The surface this nanobody covered was one face of a helix, together with the loop and strand that follow it, on an ACT domain-containing protein from Peptoniphilus. The target sequence may be a single domain of that protein. All structures and binding effects described here are model predictions, and none was measured in an experiment.

Target sequence: MKAVINIVGKDKVGIVHKSTGLLVKYGINIVDINQTIIDGYFNMIMIVDISKMSGSFDDLIHDYGKLEREIEVKIKVMHEDIFNAMHII

Starting nanobody, numbered sequentially along its chain: QVQLQESGGGLVQAGGSLRLSCAASGRTSGILTMGWFRQAPGTEREFVAAISAGGTYTYYADSVKGRFTISIDKAKNTVYLQMNSLKPEDTAVYYCAALALQRSGSGHIYWGQGTQVTVSS

A model of the two together, with the target as the first chain:
């Protein structure tokens, strides 16, 4: 079971360290990570394995929402099941 | 590729203090975050605290905020957990963890073997 976490903003150091700190908090391994510069913005896309995460996925979303506000970046978190639910409609 | 060795556990009376240490060795240059988890018998392992490899960003579980402090000695690749005002419910095996990036682009959490902390009333 996987999720995609996409973060875009100017603060590369804060993005890398704070976002991965949250992964440690929930015991989440990174399947793949890509980092690029797009129009002067740092863009990070992580595919993560949530199969053995501690806590709930809703808690993870809440914490990334707080991080989004704290360091003024854009964060999207997408669970595999959310894709399936969207395609049903 | 990362080995973690905990130390500092033991028996302490309620209200007391302990300081845990975790030394990282092996391929430590890829470490992004280090932290501590704990597990009491019959429970799931729970997050305690984490710190970025640079030492700037910290995270704490609500149950330990204000009592526990995580810190890192970057020169020694060693993370510390200062535990104050200990309670019997803090009794657990404490595990050190490190999230480290591989050259392949994957990132794995490496675990130590654990150190027992026992808090008596």
């Amino acid at each position: 079971m996987k999720a995609v976490i996409n973060i875009v903003g100017k603060d590369k150091v804060g993005i890398v360290h704070k976002s991965t700190g949250l992964l440690v908090k929930y015991g989440i391994n990174i399947v793949d990570i890509n980092q690029t510069i797009i129009d002067g913005y740092f863009n990070m896309i992580m595919i993560v394995d949530i199969s053995k995460m501690s806590g709930s996925f809703d808690d993870l979303i809440h914490d990334y929402g707080k991080l989004e506000r704290e360091i003024e970046v854009k964060i999207k978190v997408m669970h595999e099941d959310i894709f399936n639910a969207m395609h049903i409609i | 590729q990362v080995q973690l060795q905990e130390s500092g556990g033991g028996l302490v009376q309620a209200g007391g203090s302990l300081r845990l240490s975790c030394a990282a060795s092996g391929r430590t240059s890829g470490i992004l975050t280090m932290g501590w988890f704990r597990q009491a018998p019959g429970t799931e392992r729970e997050f305690v605290a984490a710190i970025s490899a640079g030492g700037t960003y910290t995270y704490y579980a609500d149950s330990v905020k204000g009592r526990f402090t995580i810190s890192i000695d970057k020169a020694k690749n060693t993370v510390y957990l200062q535990m104050n005002s200990l309670k019997p419910e803090d009794t657990a095996v404490y595990y050190c963890a490190a999230l480290a990036l591989q050259r392949s682009g994957s990132g794995h959490i490496y675990w130590g073997q654990g150190t027992q902390v026992t808090v008596s009333s």

At the start, the binder's Leu32 and Thr33 in CDR1, and Phe37 and Phe47 in the framework, rested on the target helix between Thr20 and Lys25. CDR2 covered the target from Gly14 to Leu22. CDR3 reached from the helix to the strand, making backbone hydrogen bonds to the target's Asn29, Ile30 and Ile33. Each trial applied swaps to the best design so far, called the template.

Trial 1 changed Leu99 to Phe in CDR3 and was predicted to diminish binding. The leucine had rested against the target's Thr20 and Val24. The variant could not be placed reliably, but a rigid ring may fit this patch of helix less well than leucine.

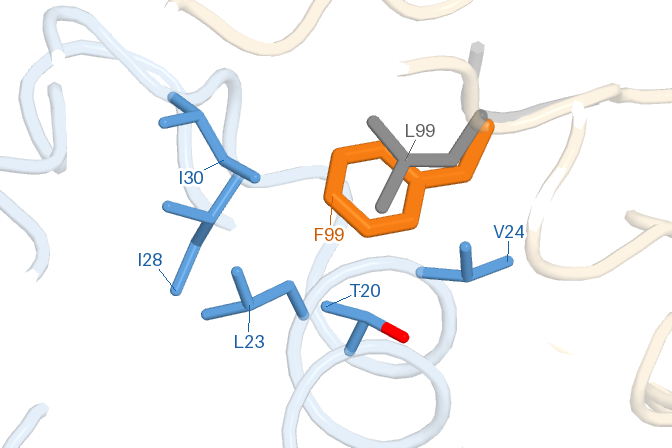
Leu99 to Phe, overlaid on the earlier pose near target Thr20 and Val24, with the old side chain gray, the new one orange and target residues blue. The close-ups each come from a single predicted structure, whose polar contacts are dashed; some don't hold up in repeat predictions, and the text doesn't count them.

With Ile109 to Phe in trial 2, the modelled interaction got weaker. This CDR3 isoleucine had lain against the target's Gly27 and Ile28 while its backbone hydrogen-bonded to Asn29. No dependable pose emerged, so a poor fit of the ring against that loop is only an inference.

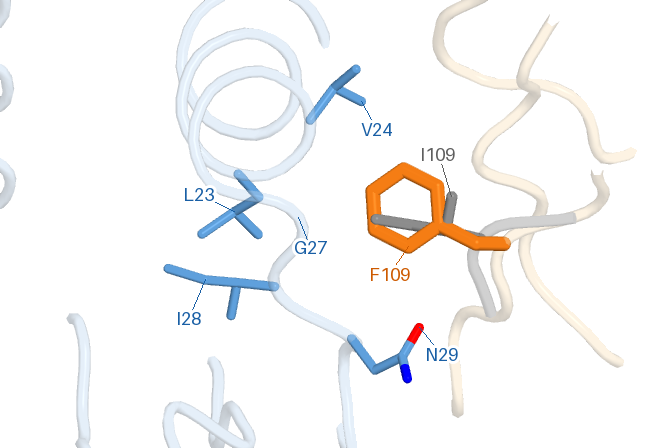
Ile109 to Phe beside target Gly27, Ile28 and Asn29.

Trial 3, Tyr59 to Met in CDR2, left predicted binding about the same, and the template kept tyrosine. Methionine gave up the hydrogen bond to the backbone of the target's Lys18 and the contact with that residue. It still covered Gly21 and Leu22 and also reached Lys25, which may have compensated.

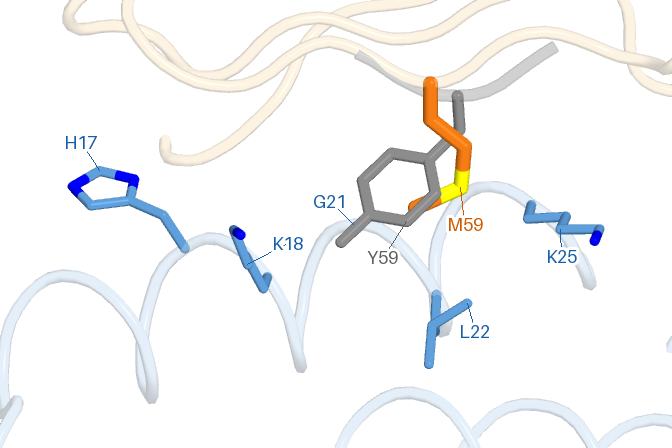
Tyr59 to Met among target Lys18, Gly21, Leu22 and Lys25.

Trial 4 combined Tyr59 to Leu with Ile109 to Val, and the pair was predicted to destabilize the complex. Leucine lacks the hydroxyl that could bond to the target's Lys18 backbone, and valine offers less surface to the Gly27 loop. The binder's position was uncertain, and the two effects could not be separated.

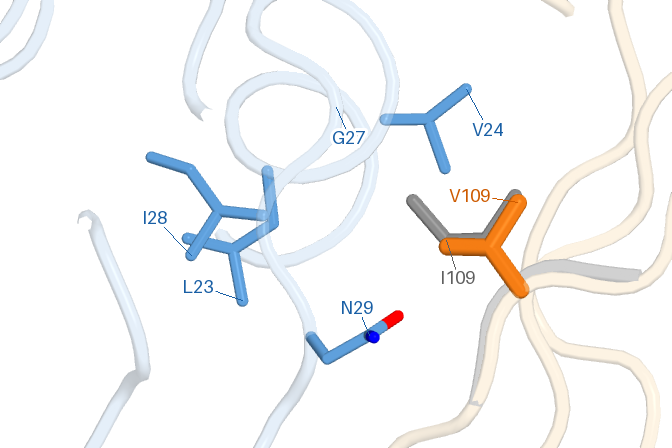
Ile109 to Val, overlaid on the earlier pose near target Gly27, Ile28 and Asn29.

Leu101 to Phe, in trial 5, weakened the modelled interaction. This CDR3 leucine had only grazed the target's Ile30 and Ile33. A larger hydrophobic group could in principle have filled the gap, but the variant had no reliable pose to show why it fell short.

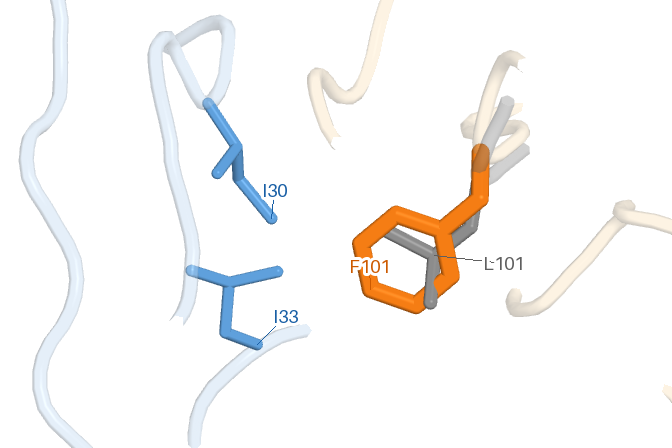
Leu101 to Phe near target Ile30 and Ile33.

Trial 6 changed His108 to Phe in CDR3 and was predicted to boost binding, so this design became the template. Both rings merely brushed the target's Asn29, leaving the gain unexplained by contacts. Phenylalanine may have supported the shape of the loop, whose neighboring residues bonded to the target.

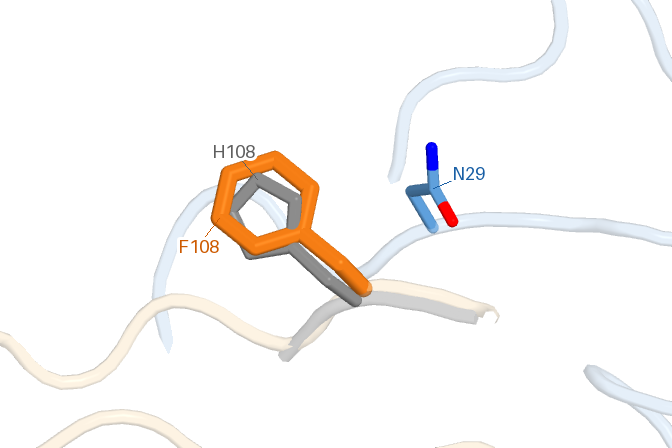
His108 to Phe next to target Asn29.

In trial 7, Tyr57 to His and Leu99 to Met together made the modelled interaction weaker. In CDR2, the smaller histidine kept the target's His17 and Lys18 but lost Gly14. Methionine held on to Val24 and traded Thr20 for Ile30. Either retreat from the helix or its preceding loop could have been responsible.

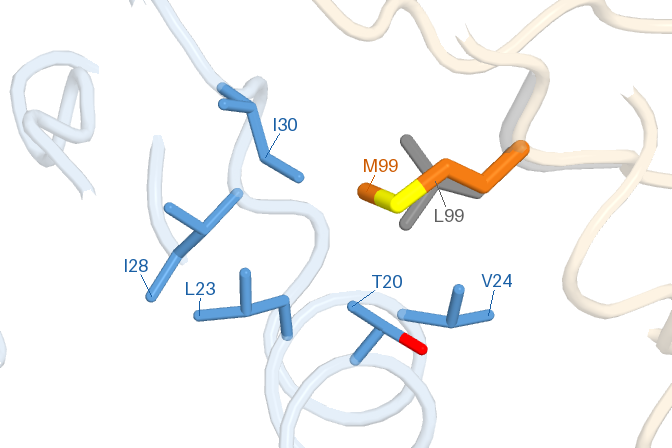
Leu99 to Met among target Thr20, Val24 and Ile30.

Trial 8 paired Tyr57 to Met with Ser106 to Thr and was predicted to destabilize the complex severely. The tyrosine had covered the target's Gly14, His17 and Lys18, while the CDR3 serine had only skimmed Ile30 and Val31. With no trustworthy pose, this trial alone could not assign the loss to either swap.

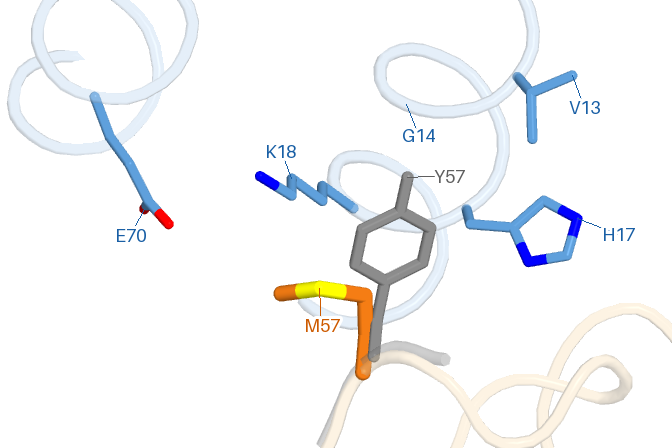
Tyr57 to Met near target Gly14, His17 and Lys18.

Gly107 to Asp, in trial 9, was predicted to diminish binding sharply. The backbone of this CDR3 glycine had hydrogen-bonded to the backbone of the target's Ile30. The variant could not be positioned with confidence, but such close pairing may leave little room for a side chain or require a conformation that favors glycine.

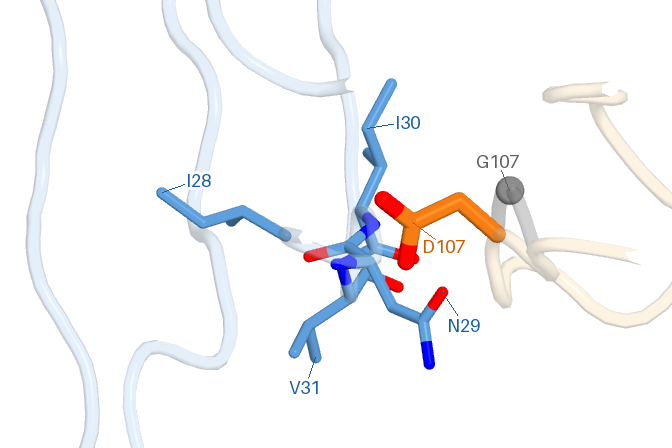
Gly107 to Asp, overlaid on the earlier pose beside target Asn29, Ile30 and Val31.

The swap in trial 10 was Gly54 to Ile in CDR2, and the modelled interaction got stronger. The glycine had made no consistent contact, whereas isoleucine settled against the target's His17. Covering that ring with a nonpolar side chain probably extended the interface. Ile54 joined Phe108 in the template.

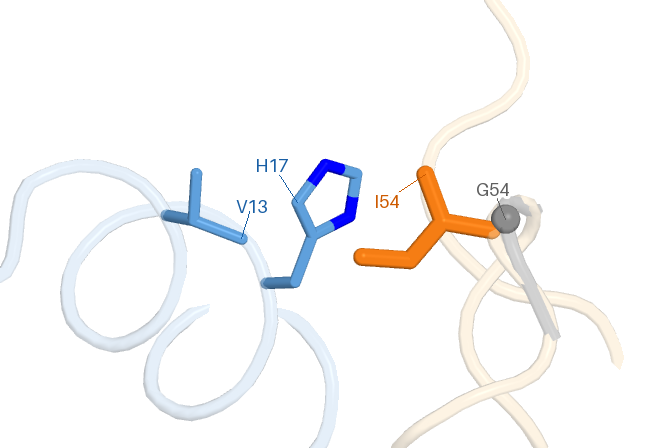
Gly54 to Ile near target Val13 and His17.

Trial 11 made Tyr59 to Glu and Phe108 to Leu, which together were predicted to diminish binding. Glutamate lost the bond to the target's Lys18 backbone and only grazed Leu22 and Lys25. Leucine made firmer contact with Asn29, and the binder's Thr33 gained a hydrogen bond to the target's Thr20. Poorer cover over Gly21 and Leu22 may have outweighed those gains, though neither swap was isolated.

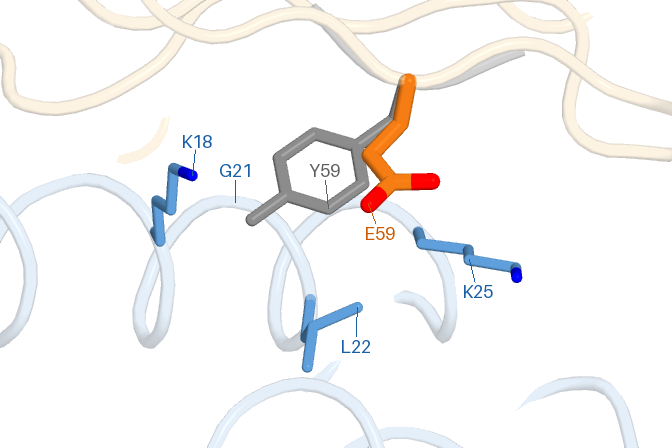
Tyr59 to Glu among target Lys18, Gly21, Leu22 and Lys25.

Tyr59 to Asn and Gly105 to Tyr, combined in trial 12, were predicted to destabilize the complex. In CDR3, Tyr105 preserved the glycine's backbone bond to the target's Ile33. The short, polar asparagine lost the Lys18 bond and the Gly21 contact and scarcely reached Leu22, making it the likelier, though unproven, cause.

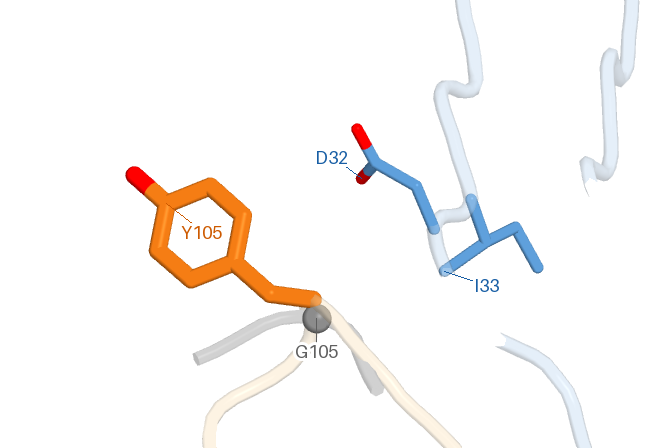
Gly105 to Tyr beside target Asp32 and Ile33.

Trial 13 tested Ile109 to Val alone, and the modelled interaction got much weaker. Valine retained the backbone bond to the target's Asn29 and the contact with Gly27, but no longer reached Ile28. Since the larger phenylalanine had also done worse, the site appeared to need a close match in size and shape.

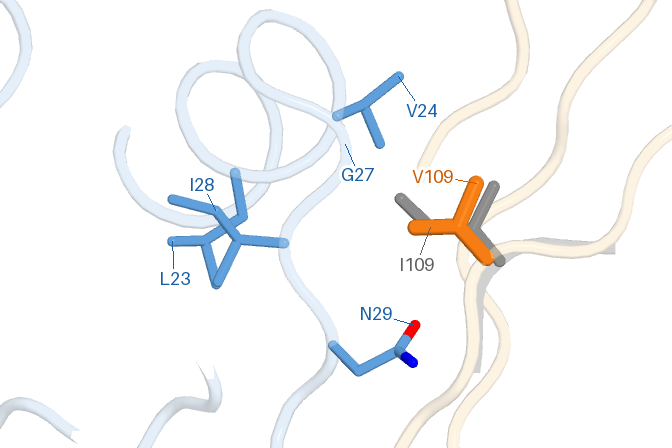
Ile109 to Val beside target Gly27, Ile28 and Asn29.

For Gly107 to Trp, in trial 14, the prediction was a large drop in binding. As with aspartate, no reliable pose remained. Two such different side chains doing so poorly suggested that pairing with the backbone of the target's Ile30 depended on glycine's small size or flexibility.

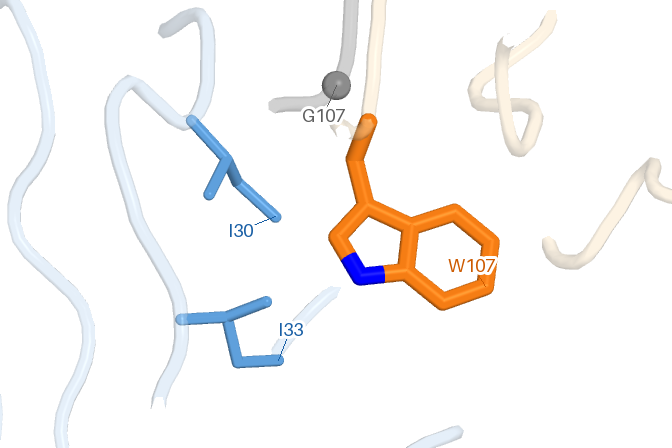
Gly107 to Trp near target Ile30 and Ile33.

Trial 15 changed Phe108 to Tyr with essentially no effect on the modelled interaction, so phenylalanine stayed. Tyrosine sat more firmly against the target's Asn29. That this brought no clear benefit suggested that contact with Asn29 was not the main contribution of this position.

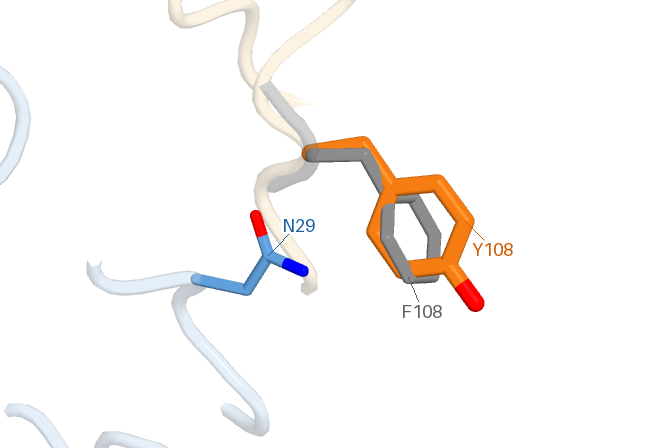
Phe108 to Tyr next to target Asn29.

Leu99 to Ile, in trial 16, was predicted to destabilize the complex greatly. The variant had no dependable pose. Isoleucine matches leucine in size but branches closer to the backbone, so the fit against the target's Thr20 and Val24 probably depended on shape as well as hydrophobicity.

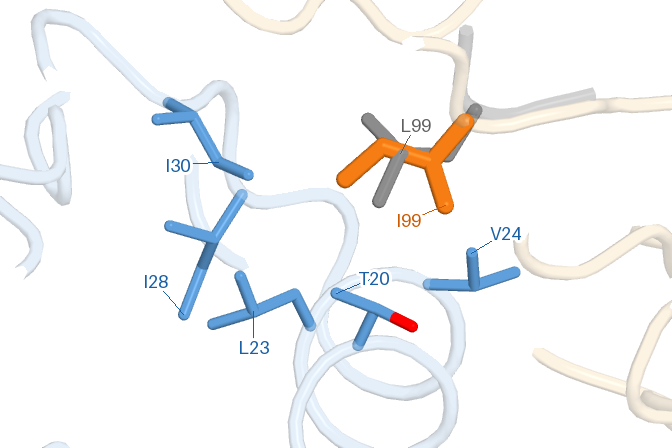
Leu99 to Ile among target Thr20, Leu23 and Val24.

Trial 17 tested Tyr57 to Met alone. It was predicted to boost binding and was carried forward. Methionine kept the target's Lys18 but released Gly14 and His17. Meanwhile the binder's Leu32 gained contact with His17, and Thr33 formed hydrogen bonds to Thr20 and the Gly21 backbone. The slimmer side chain may have let CDR1 settle closer to the helix. The loss in trial 8 might therefore have come from Thr106, or from the absence of Ile54 in that template.

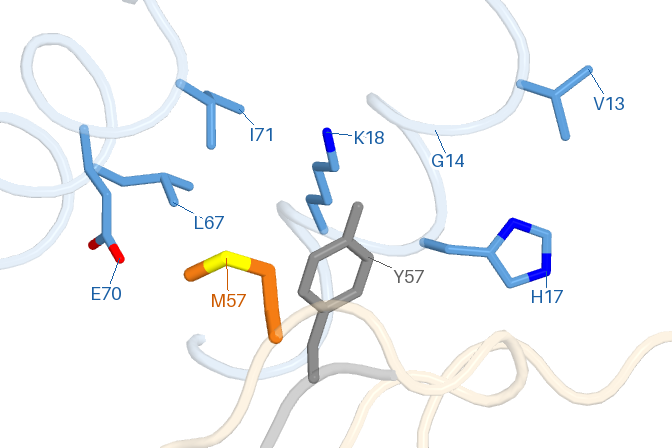
Tyr57 to Met near target His17, Lys18, Leu67 and Glu70.

Trial 18 combined Thr56 to Gly in CDR2 with Ser106 to Arg. The pair was predicted to stabilize the complex, and both swaps entered the template. Glycine gave up the threonine's contact with the target's Lys18, and arginine, like serine, only skimmed Ile30 and Val31. Elsewhere, the binder's Thr33 gained a bond to the His17 backbone and Ile54 reached Gly14, while Gly105 lost its backbone bond to Ile33. The binder seemed to have shifted toward the start of the helix, but neither swap could be credited alone.

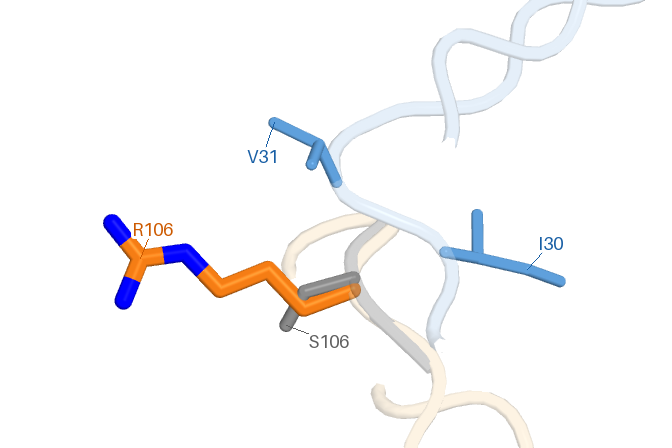
Ser106 to Arg near target Ile30 and Val31.

With Ser52 to Arg in trial 19, the modelled interaction got far weaker. This small CDR2 residue had sat directly against the target's His17. The variant could not be placed reliably, but a long, charged side chain probably lacked room there.

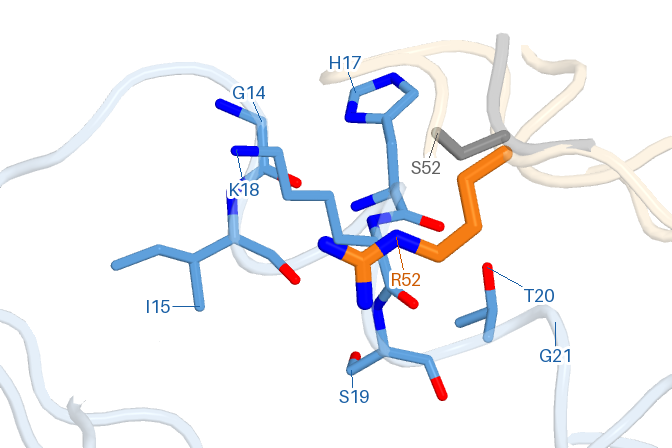
Ser52 to Arg, overlaid on the earlier pose near target Gly14, His17 and Lys18.

The best design was the template from trial 18, carrying Gly54 to Ile, Thr56 to Gly, Tyr57 to Met, Ser106 to Arg and His108 to Phe. It was predicted to bind far more strongly than the starting nanobody, and its interface was modelled with confidence.

Final sequence: QVQLQESGGGLVQAGGSLRLSCAASGRTSGILTMGWFRQAPGTEREFVAAISAIGGMTYYADSVKGRFTISIDKAKNTVYLQMNSLKPEDTAVYYCAALALQRSGRGFIYWGQGTQVTVSS

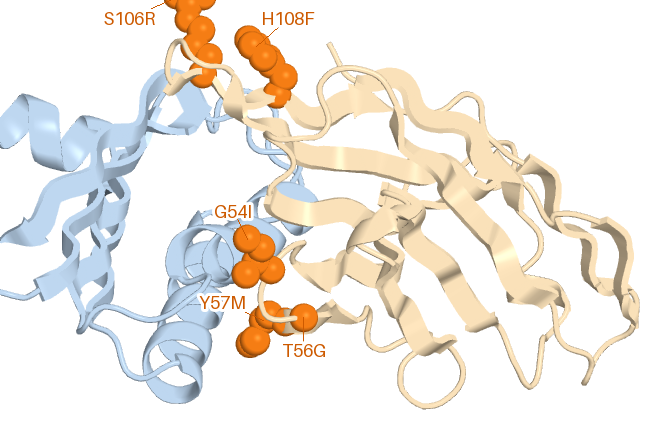
The whole final complex, with the target pale blue, the binder pale orange and side chains that differ from the start as orange spheres.

The predictions favored a binder that sat closely along the target helix from His17 to Lys25. Around His17, that meant a small Ser52 with nonpolar Ile54 and Leu32 alongside. The binder's Thr33 supplied hydrogen bonds to Thr20 and the helix backbone, while Phe37 and Phe47 covered the Val24 and Lys25 end. Flexible Met57 suited Lys18 and, in the best design, also reached the target's Leu67 and Glu70. Binder position 59 appeared to need enough reach to cover Gly21 and Leu22, which tyrosine or methionine provided.

In CDR3, the predictions favored specific shapes: Leu99 against the target's Thr20, Leu23 and Val24, Leu101 against Ile33, Gly107 paired with the Ile30 backbone, and Ile109 against the Gly27 loop. Phenylalanine or tyrosine served at binder position 108. Gly56 and Arg106 were supported only as a pair. The changes to avoid were side chains at 107, arginine at 52, phenylalanine at 99, 101 or 109, and probably short polar residues at 59. Even the conservative swaps Leu99 to Ile and Ile109 to Val carried large predicted losses in binding.